The target is an acyl-CoA thioesterase from Burkholderia ubonensis.

Target sequence: MKQGTILNISRRLVMSKDLNGSHRLFGGTILSWIDEQAYVEAISLLDADNVVTRYISEVEFISGAKVGDVVEVRTVFCKTGRTSITLKVEVFNFTTQKVIATANEVVMVNVDKSGLPLMCKQPHPSVNNDAS

Starting minibinder sequence: GVDFEELLKERLKEAGLENVSPETREYIEEMAKAVKEKLKLLGSEEEKREFAESMARNIVKVAEYDEANQ

Computed backbone of the complex, before any changes:
Amino acid sequence: MKQGTILNISRRLVMSKDLNGSHRLFGGTILSWIDEQAYVEAISLLDADNVVTRYISEVEFISGAKVGDVVEVRTVFCKTGRTSITLKVEVFNFTTQKVIATANEVVMVNVDKSGLPLMCKQPHPSVNNDAS
Amino acid sequence: GVDFEELLKERLKEAGLENVSPETREYIEEMAKAVKEKLKLLGSEEEKREFAESMARNIVKVAEYDEANQ
């Protein structure tokens, strides 16, 4: 799989529980969406039983969302390692057409039952590291 | 090794975020709890430190963002 390939896009509705008292989207909600999307993508691409987040680069918060906005959480492939995958995650406001936030580097690690890094199973044929 | 609550407290103090709104404080505490659970899942002290540092920075960014949007 080539670096920069757009992998998965999920959509969700912004609900009142996602907002603070000033009716603005919580930054913590945005961060949880980034982590959850990266988890789902890593499980799928690595064919893993369990993954953990090793690292999330500093999130850039750019814009917000309101109740009723539709948000897209997009993953972009960066690279794979022996036990890990590196993704970029973008949170996009589909309703306003503005980027909400980005995390340029999210590293998910395949782990065994003890939490130790586990070599990835043979990757799906569609997942390649361009550097190899 | 990693005392995440102490690390986060220090980073919040350095950023001038010791006295945030109750809403922001509650969210910081929930995020810190989640980070502590995830730290248990990492196998090495080096990985724990790297993850803890990255999450402390992100929680500070979240707190800054949420306080600015009050």

The structures and changes in binding described here are all predictions, not measurements.

## Step 1: Asp66Gln

Asp66Gln, in the binder's third helix, lowers predicted affinity. Aspartate packs against target Phe26 and hydrogen-bonds to the backbone of Gly27. Glutamine keeps the bond but loses the packing, and binder Tyr27 also comes off Phe26. The longer, neutral side chain seems to fit this target loop less well. The starting design remains the current lead.

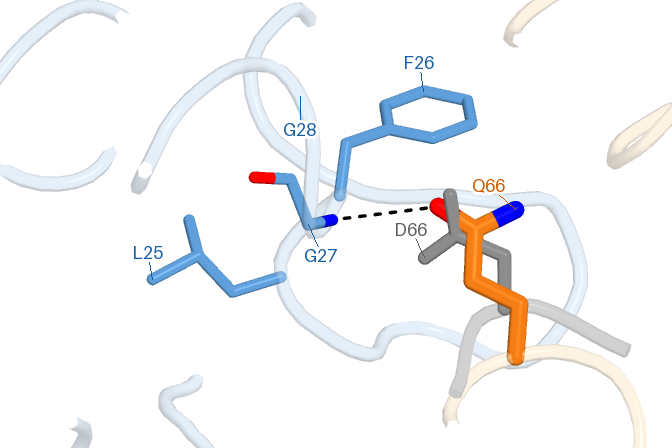
Asp66Gln beside target Phe26 and Gly27, with the old side chain in gray, the new one in orange and target residues in blue. Here and below, any dashes link polar atoms that lie close in one sampled model; the description keeps to bonds found in a majority of the models.

## Step 2: Met31Gln + Phe51Met

With Met31Gln + Phe51Met, the modelled interaction gets stronger. In the second helix, Met31 only grazes target Gly28 and Leu31, and glutamine finds no stable partner. In the third, methionine retains Phe51's packing on target Arg54 but not on Thr53. Binder Asn69 gains a backbone hydrogen bond to target Asn20, while binder Tyr27 leaves Phe26. These contacts do not readily explain the gain, and neither replacement can be credited alone. Both enter the current lead.

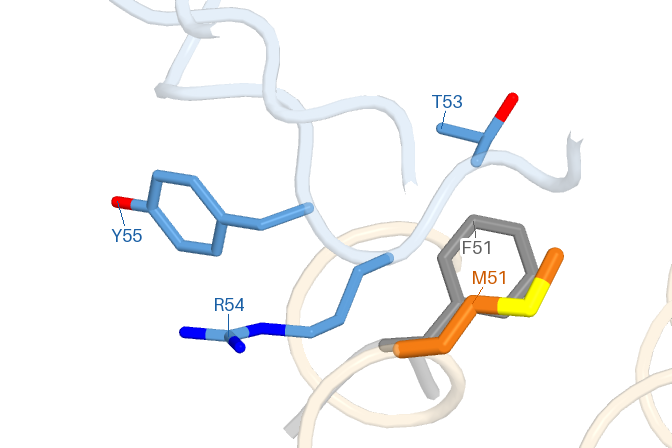
Phe51Met with target Thr53, Arg54 and Tyr55.

## Step 3: Glu50Val

Glu50Val leaves predicted affinity about where it was. This third-helix position trades a salt bridge with target Arg54 for packing against the same residue. Binder Met51 loses its contact with Arg54, and binder Lys61 its hydrogen bond to the target's Val59 backbone. Arginine offers a hydrocarbon stem as well as a charge, which may be why either partner serves. Glu50 stays.

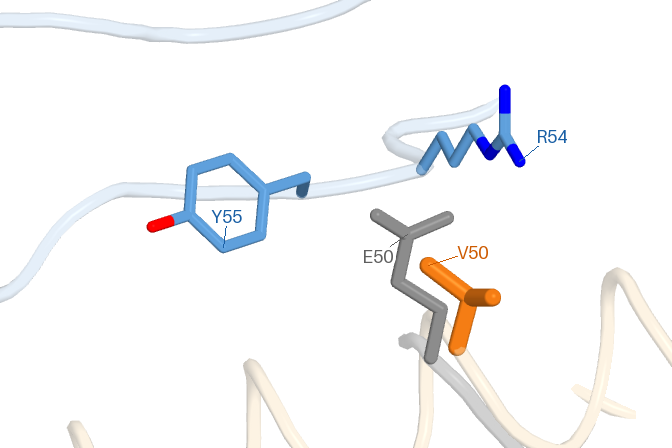
Glu50Val next to target Arg54 and Tyr55.

## Step 4: Leu41Ala + Asn58Asp

Leu41Ala + Asn58Asp brings a large predicted loss, and the binder can no longer be placed reliably. In the current lead, second-helix Leu41 packs on target Val52, and third-helix Asn58 hydrogen-bonds to the backbone of target Ile56, Ser57 and Val59. Alanine shortens the hydrophobic reach, while aspartate removes the amide's hydrogen-bond donor and puts a negative charge near target Glu58. Either could be responsible, and both are dropped.

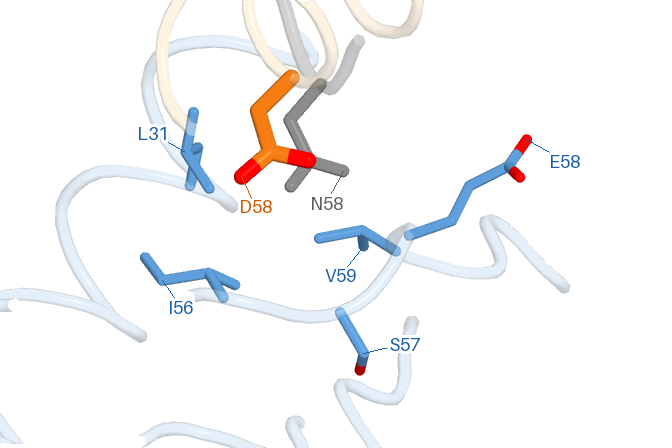
Asn58Asp with target Leu31 and the stretch from Ile56 to Val59.

## Step 5: Asp66Gln

Asp66Gln, now made in the lead from step 2, is again disfavored by the calculation. Glutamine bonds to the backbone of target Gly28 as well as Gly27, but once more gives up the packing on Phe26. Binder Lys61 also loses its bond to target Val59. The added hydrogen bond apparently does not make up for these losses, so aspartate is retained.

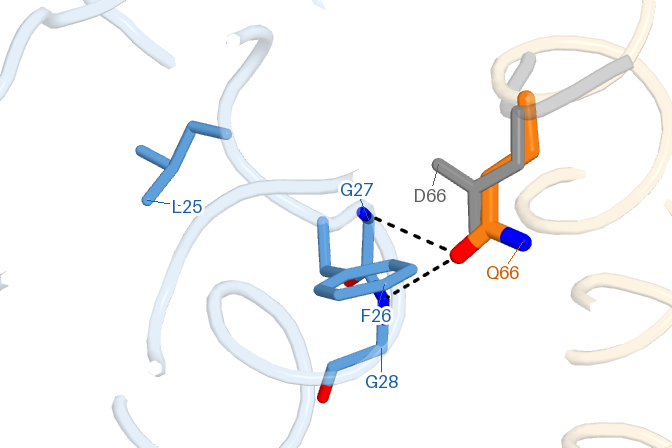
Asp66Gln alongside target Leu25, Phe26, Gly27 and Gly28.

## Step 6: Leu41Tyr + Lys61Glu

Leu41Tyr + Lys61Glu scores far below the current lead, with no trustworthy binding pose. Third-helix Lys61 normally forms a salt bridge with target Glu58, packs on that residue and Phe61, and bonds to the Val59 backbone. Glutamate would turn the attraction into repulsion. Tyrosine may also be too bulky for the spot where Leu41 meets target Val52. The two effects cannot be separated, and neither replacement is kept.

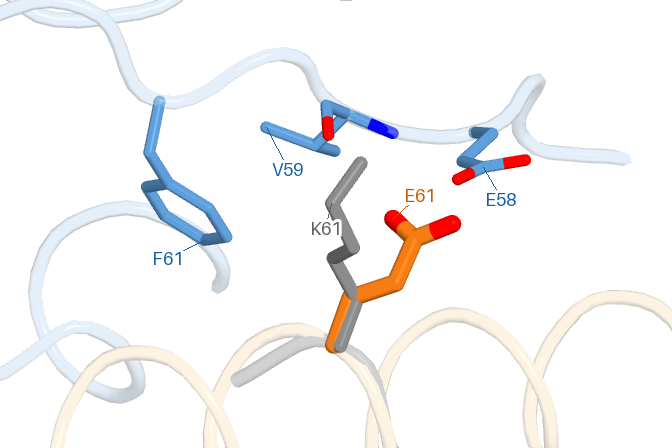
Lys61Glu near target Glu58, Val59 and Phe61, with the variant laid onto the earlier design's pose.

## Step 7: Tyr65Met + Asn69Arg

Predicted affinity is much lower with Tyr65Met + Asn69Arg, both toward the end of the third helix. Methionine keeps the tyrosine's contact with target Phe61 but not with Gly27. Arg69 still packs on target Arg24, but loses asparagine's hydrogen bonds to Arg24 and Asn20 and brings like charges together. Binder Asp66 and Gln70 lose their bonds to target Gly27 and Ser22. This whole end appears to loosen, despite new packing by binder Glu23 and Asn58. The pair is discarded.

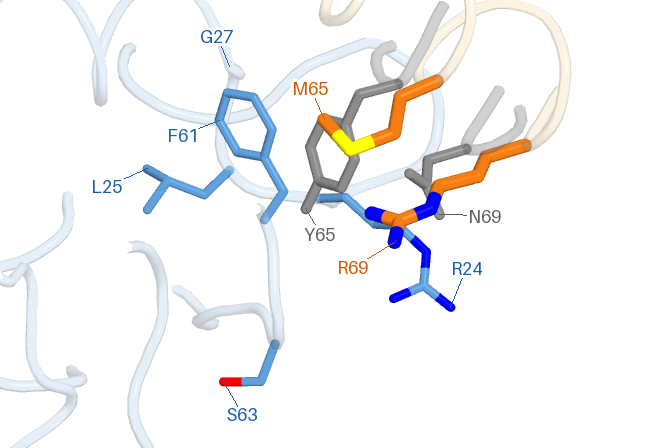
Tyr65Met + Asn69Arg with target Arg24, Gly27 and Phe61.

## Step 8: Asp66Leu

Asp66Leu makes the modelled interaction much weaker and leaves the pose uncertain. Leucine might seem a natural neighbor for target Phe26, but its side chain cannot hydrogen-bond to the Gly27 backbone. Taken with the glutamine results, this suggests that the site needs a polar group and prefers the short, charged one. Asp66 stays.

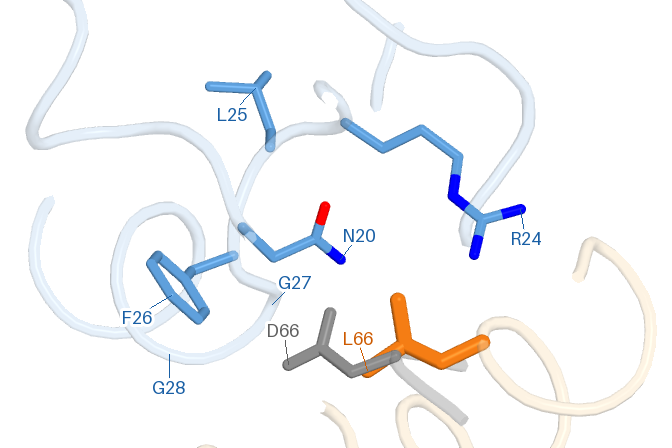
Asp66Leu beside target Arg24, Phe26, Gly27 and Gly28.

## Step 9: Lys38Gln

Lys38Gln, in the second helix, produces a large predicted loss. Lysine forms a salt bridge with target Asp35, whereas the shorter, uncharged glutamine only brushes it. Binder Lys61 also loses its bond to target Val59. Because this is a single replacement, it is good evidence that the charge pair matters in the model. The current lead keeps Lys38.

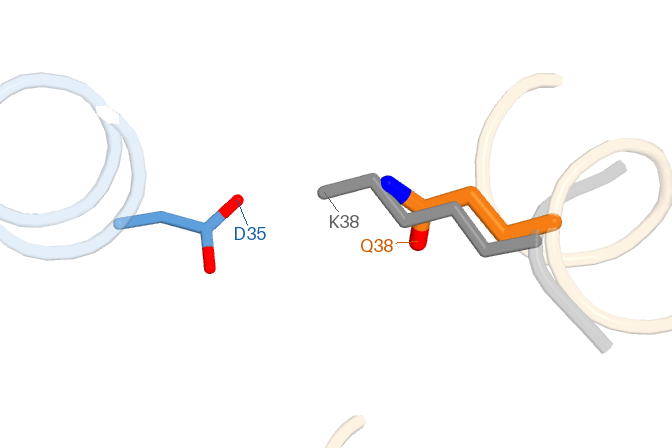
Lys38Gln opposite target Asp35.

## Step 10: Leu42Met + Glu50Lys

The calculation strongly disfavors Leu42Met + Glu50Lys. Leu42, in the loop between the second and third helices, packs on target Val52; methionine merely skims Gly115. Lys50 loses the salt bridge to target Arg54 and makes only glancing contact with Tyr55. Binder Leu41, Met51 and Met55 lose their packing too. Valine showed that the bridge is dispensable, so a positive charge near Arg54 is a plausible culprit, though Met42 may contribute. Neither is adopted.

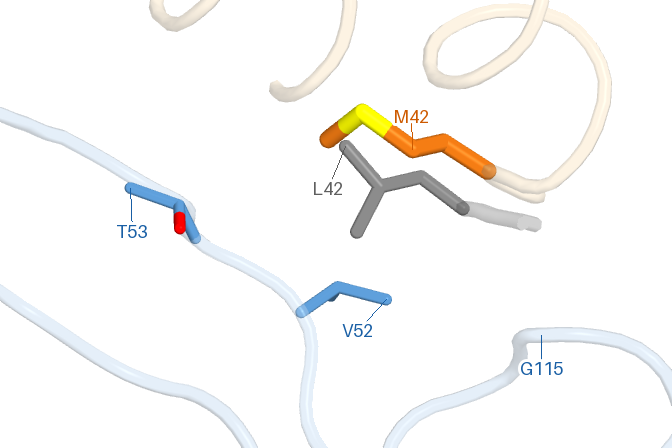
Leu42Met with target Val52, Thr53 and Gly115.

## Step 11: Leu42Ile + Gln70Lys

Leu42Ile + Gln70Lys scores below the current lead. Isoleucine leaves target Val52 for faint contacts with Ser114 and Gly115, and binder Leu41 comes off Val52 as well. At the binder's C-terminus, lysine preserves the backbone hydrogen bond to target Ser22. Uncovering Val52 is the more visible cause, although the added charge cannot be excluded. The current lead is unchanged.

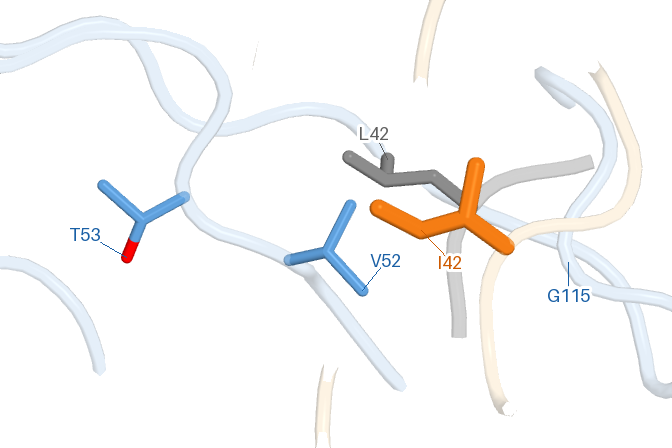
Leu42Ile near target Val52, Thr53 and Gly115.

## Step 12: Met51Leu + Ile59Leu

Predicted affinity is higher with Met51Leu + Ile59Leu, both in the third helix. Leu51 packs on target Thr53 as well as Arg54, and Leu59 lightly touches target Leu31, where isoleucine had no stable contact. Farther away, binder Glu23 engages target Asn20 and Gly21, and binder Tyr27 returns to Phe26. Binder Lys61, Val62 and Asn69 give up contacts with target Val59, Leu31 and Asn20, respectively. Leucine's good helix propensity and a closer fit to the target strand may both help, but the credit belongs to the pair, which is carried forward.

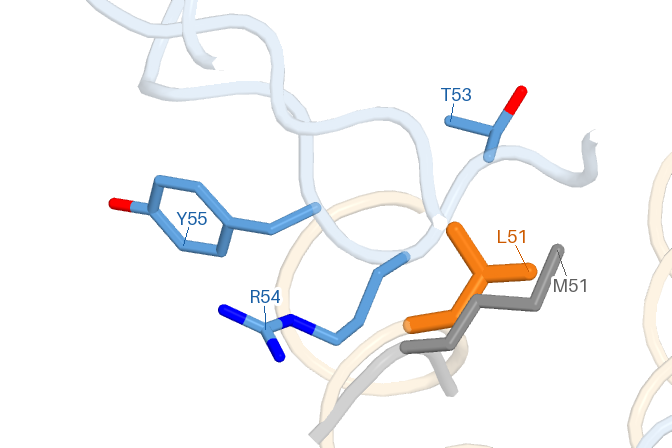
Met51Leu against target Thr53, Arg54 and Tyr55.

## Step 13: Leu42His + Asn58Gln

With Leu42His + Asn58Gln, the modelled interaction weakens sharply and no reliable pose emerges. Histidine puts a polar ring where leucine covered target Val52. Glutamine preserves Asn58's amide but extends it by a carbon, which could misalign the bonds to the backbone of target Ile56, Ser57 and Val59. As in step 4, the accompanying replacement prevents a verdict on position 58 alone. Both are set aside.

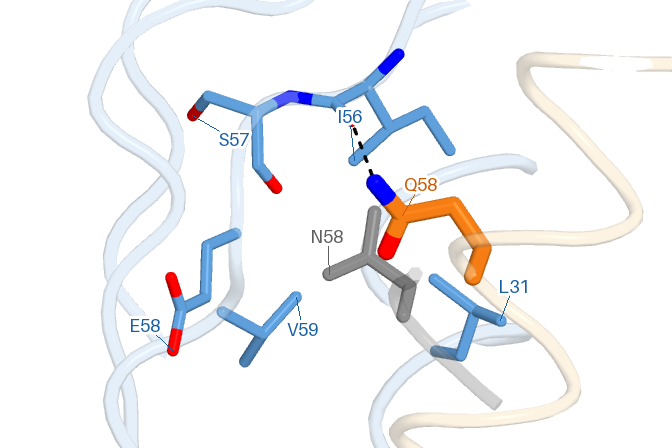
Asn58Gln with target Leu31, Ile56, Ser57 and Val59.

## Step 14: Lys38Asn + Tyr65Ala

Lys38Asn + Tyr65Ala gives a large predicted loss, and the binder's position is unresolved. Asparagine cannot make the salt bridge to target Asp35. Alanine removes a ring that, in the current lead, packs on target Gly27, Ile30 and Phe61 and hydrogen-bonds to the Ser63 backbone. Step 9 suggests that losing the lysine could suffice, so the tyrosine's share is unknown. Lys38 and Tyr65 remain.

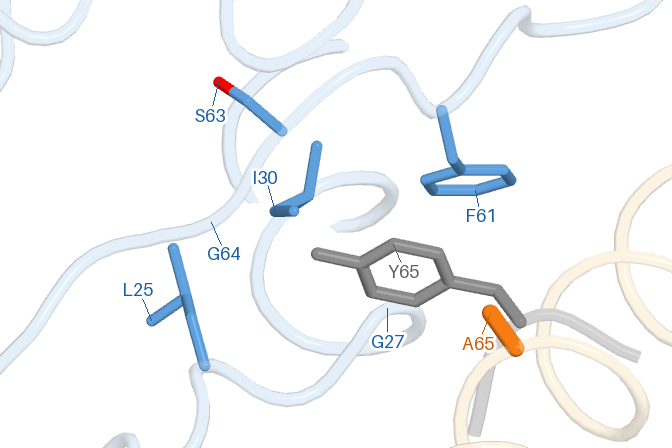
Tyr65Ala among target Gly27, Ile30, Phe61 and Ser63.

## Step 15: Glu23Arg + Ser54Gly

Glu23Arg + Ser54Gly scores about level with the current lead. In the second helix, arginine keeps Glu23's packing on target Phe26 but exchanges Asn20 and Gly21 for backbone bonds to Lys17 and Leu19. In the third, glycine loses serine's packing on target Tyr55 and its bond to Ile56. Binder Tyr27 switches its bonding from target Thr29 to Gly28 and Ser32, binder Arg57 meets target Glu58, and binder Gln31 and Gly43 lose contacts. Gains and losses may simply cancel, and the pair is not kept.

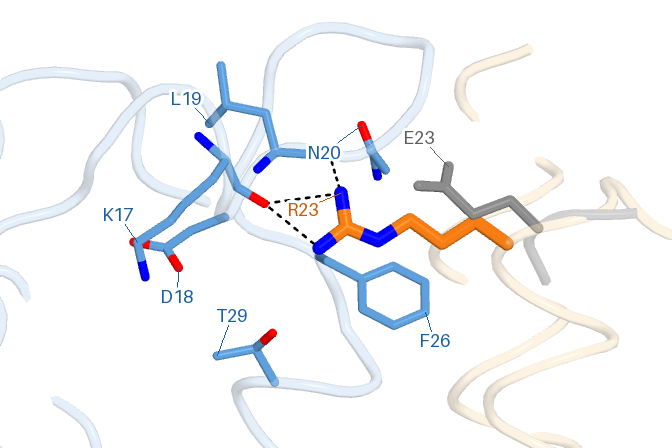
Glu23Arg near target Lys17, Leu19, Asn20 and Phe26, with the old binder laid onto the new pose.

## Step 16: Tyr27Gln

Tyr27Gln, in the second helix, yields a predicted gain. Tyrosine packs on target Phe26 and Gly28 and hydrogen-bonds to Thr29; glutamine keeps only the Phe26 contact. The benefit seems to arise nearby: binder Gln31 now bonds to target Ser32 and the Gly28 backbone, and binder Val62 regains target Leu31. Removing the bulky ring may let these neighbors settle against the target helix. Gln27 joins the current lead.

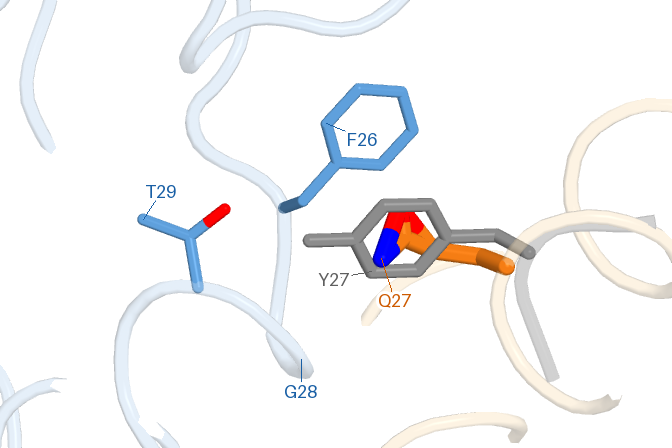
Tyr27Gln beside target Phe26, Gly28 and Thr29.

## Step 17: Ser54Ala + Val62Phe

Ser54Ala + Val62Phe, both in the third helix, lowers predicted affinity greatly. Alanine still packs on target Tyr55 but cannot make serine's bond to the Ile56 backbone. Phenylalanine keeps Val62's contacts with target Gly27 and Phe61, while trading Gly28 and Leu31 for Ile30 and Val59. Binder Tyr65 loses Gly27 and Ile30, and binder Asn58 loses its bond to Ile56, although it and Lys61 gain contacts with Val59. Since step 15 tolerated losing the serine, crowding by the new ring is the likelier, though unproven, cause. Both are dropped.

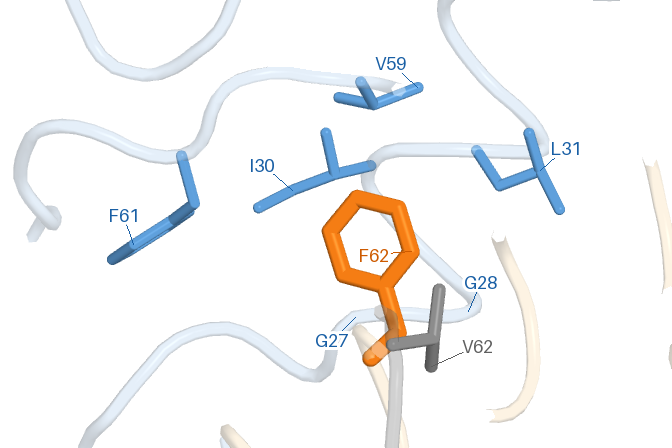
Val62Phe among target Gly27, Gly28, Ile30, Leu31, Val59 and Phe61.

## Step 18: Leu42Val + Glu50Asp

Leu42Val + Glu50Asp makes little difference to predicted affinity. Valine still packs on target Val52, though binder Leu41 no longer does. Aspartate preserves the salt bridge with target Arg54 but gives up the packing on Tyr55. The shorter side chains seem to retain enough of the original roles, and the current lead stands.

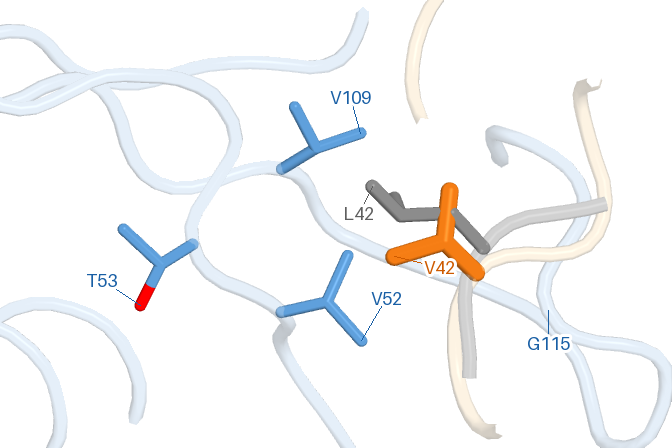
Leu42Val with target Val52, Thr53, Val109 and Gly115.

## The final design

The best design is the lead from step 16, carrying Tyr27Gln + Met31Gln + Phe51Leu + Ile59Leu. Its predicted affinity is far higher than that of the start, and its interface is modelled with confidence.

Final sequence: GVDFEELLKERLKEAGLENVSPETREQIEEQAKAVKEKLKLLGSEEEKRELAESMARNLVKVAEYDEANQ

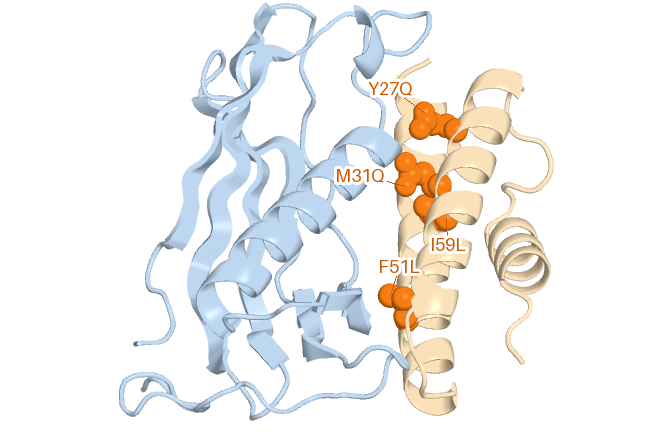
The final complex, with the target in pale blue, the binder in pale orange and the side chains that differ from the start as orange spheres.

## What this target wants from a binder

The clearest preferences in the predictions, each supported by single replacements, are for binder Lys38 opposite target Asp35, a short acidic Asp66 at target Phe26 and Gly27, and glutamine over tyrosine at binder position 27. That last choice accompanies hydrogen bonding from binder Gln31 to target Gly28 and Ser32.

Paired replacements give more tentative guidance. The predictions favor keeping binder Asn58 against the backbone of target Ile56, Ser57 and Val59, Lys61 against target Glu58, and a compact Val62 with an aromatic Tyr65 over target Gly27 and Phe61. They also favor aliphatic cover for target Val52 from binder positions 41 and 42, and leucines at 51 and 59. Binder position 50 is more forgiving, accepting an acid or valine beside target Arg54.

The calculation disfavors removing the charge from binder position 38 or 66. Designs that set like charges against target Arg24, Arg54 or Glu58, put a large ring at binder position 62, or leave target Val52 uncovered also have lower predicted affinity, so these features are best avoided.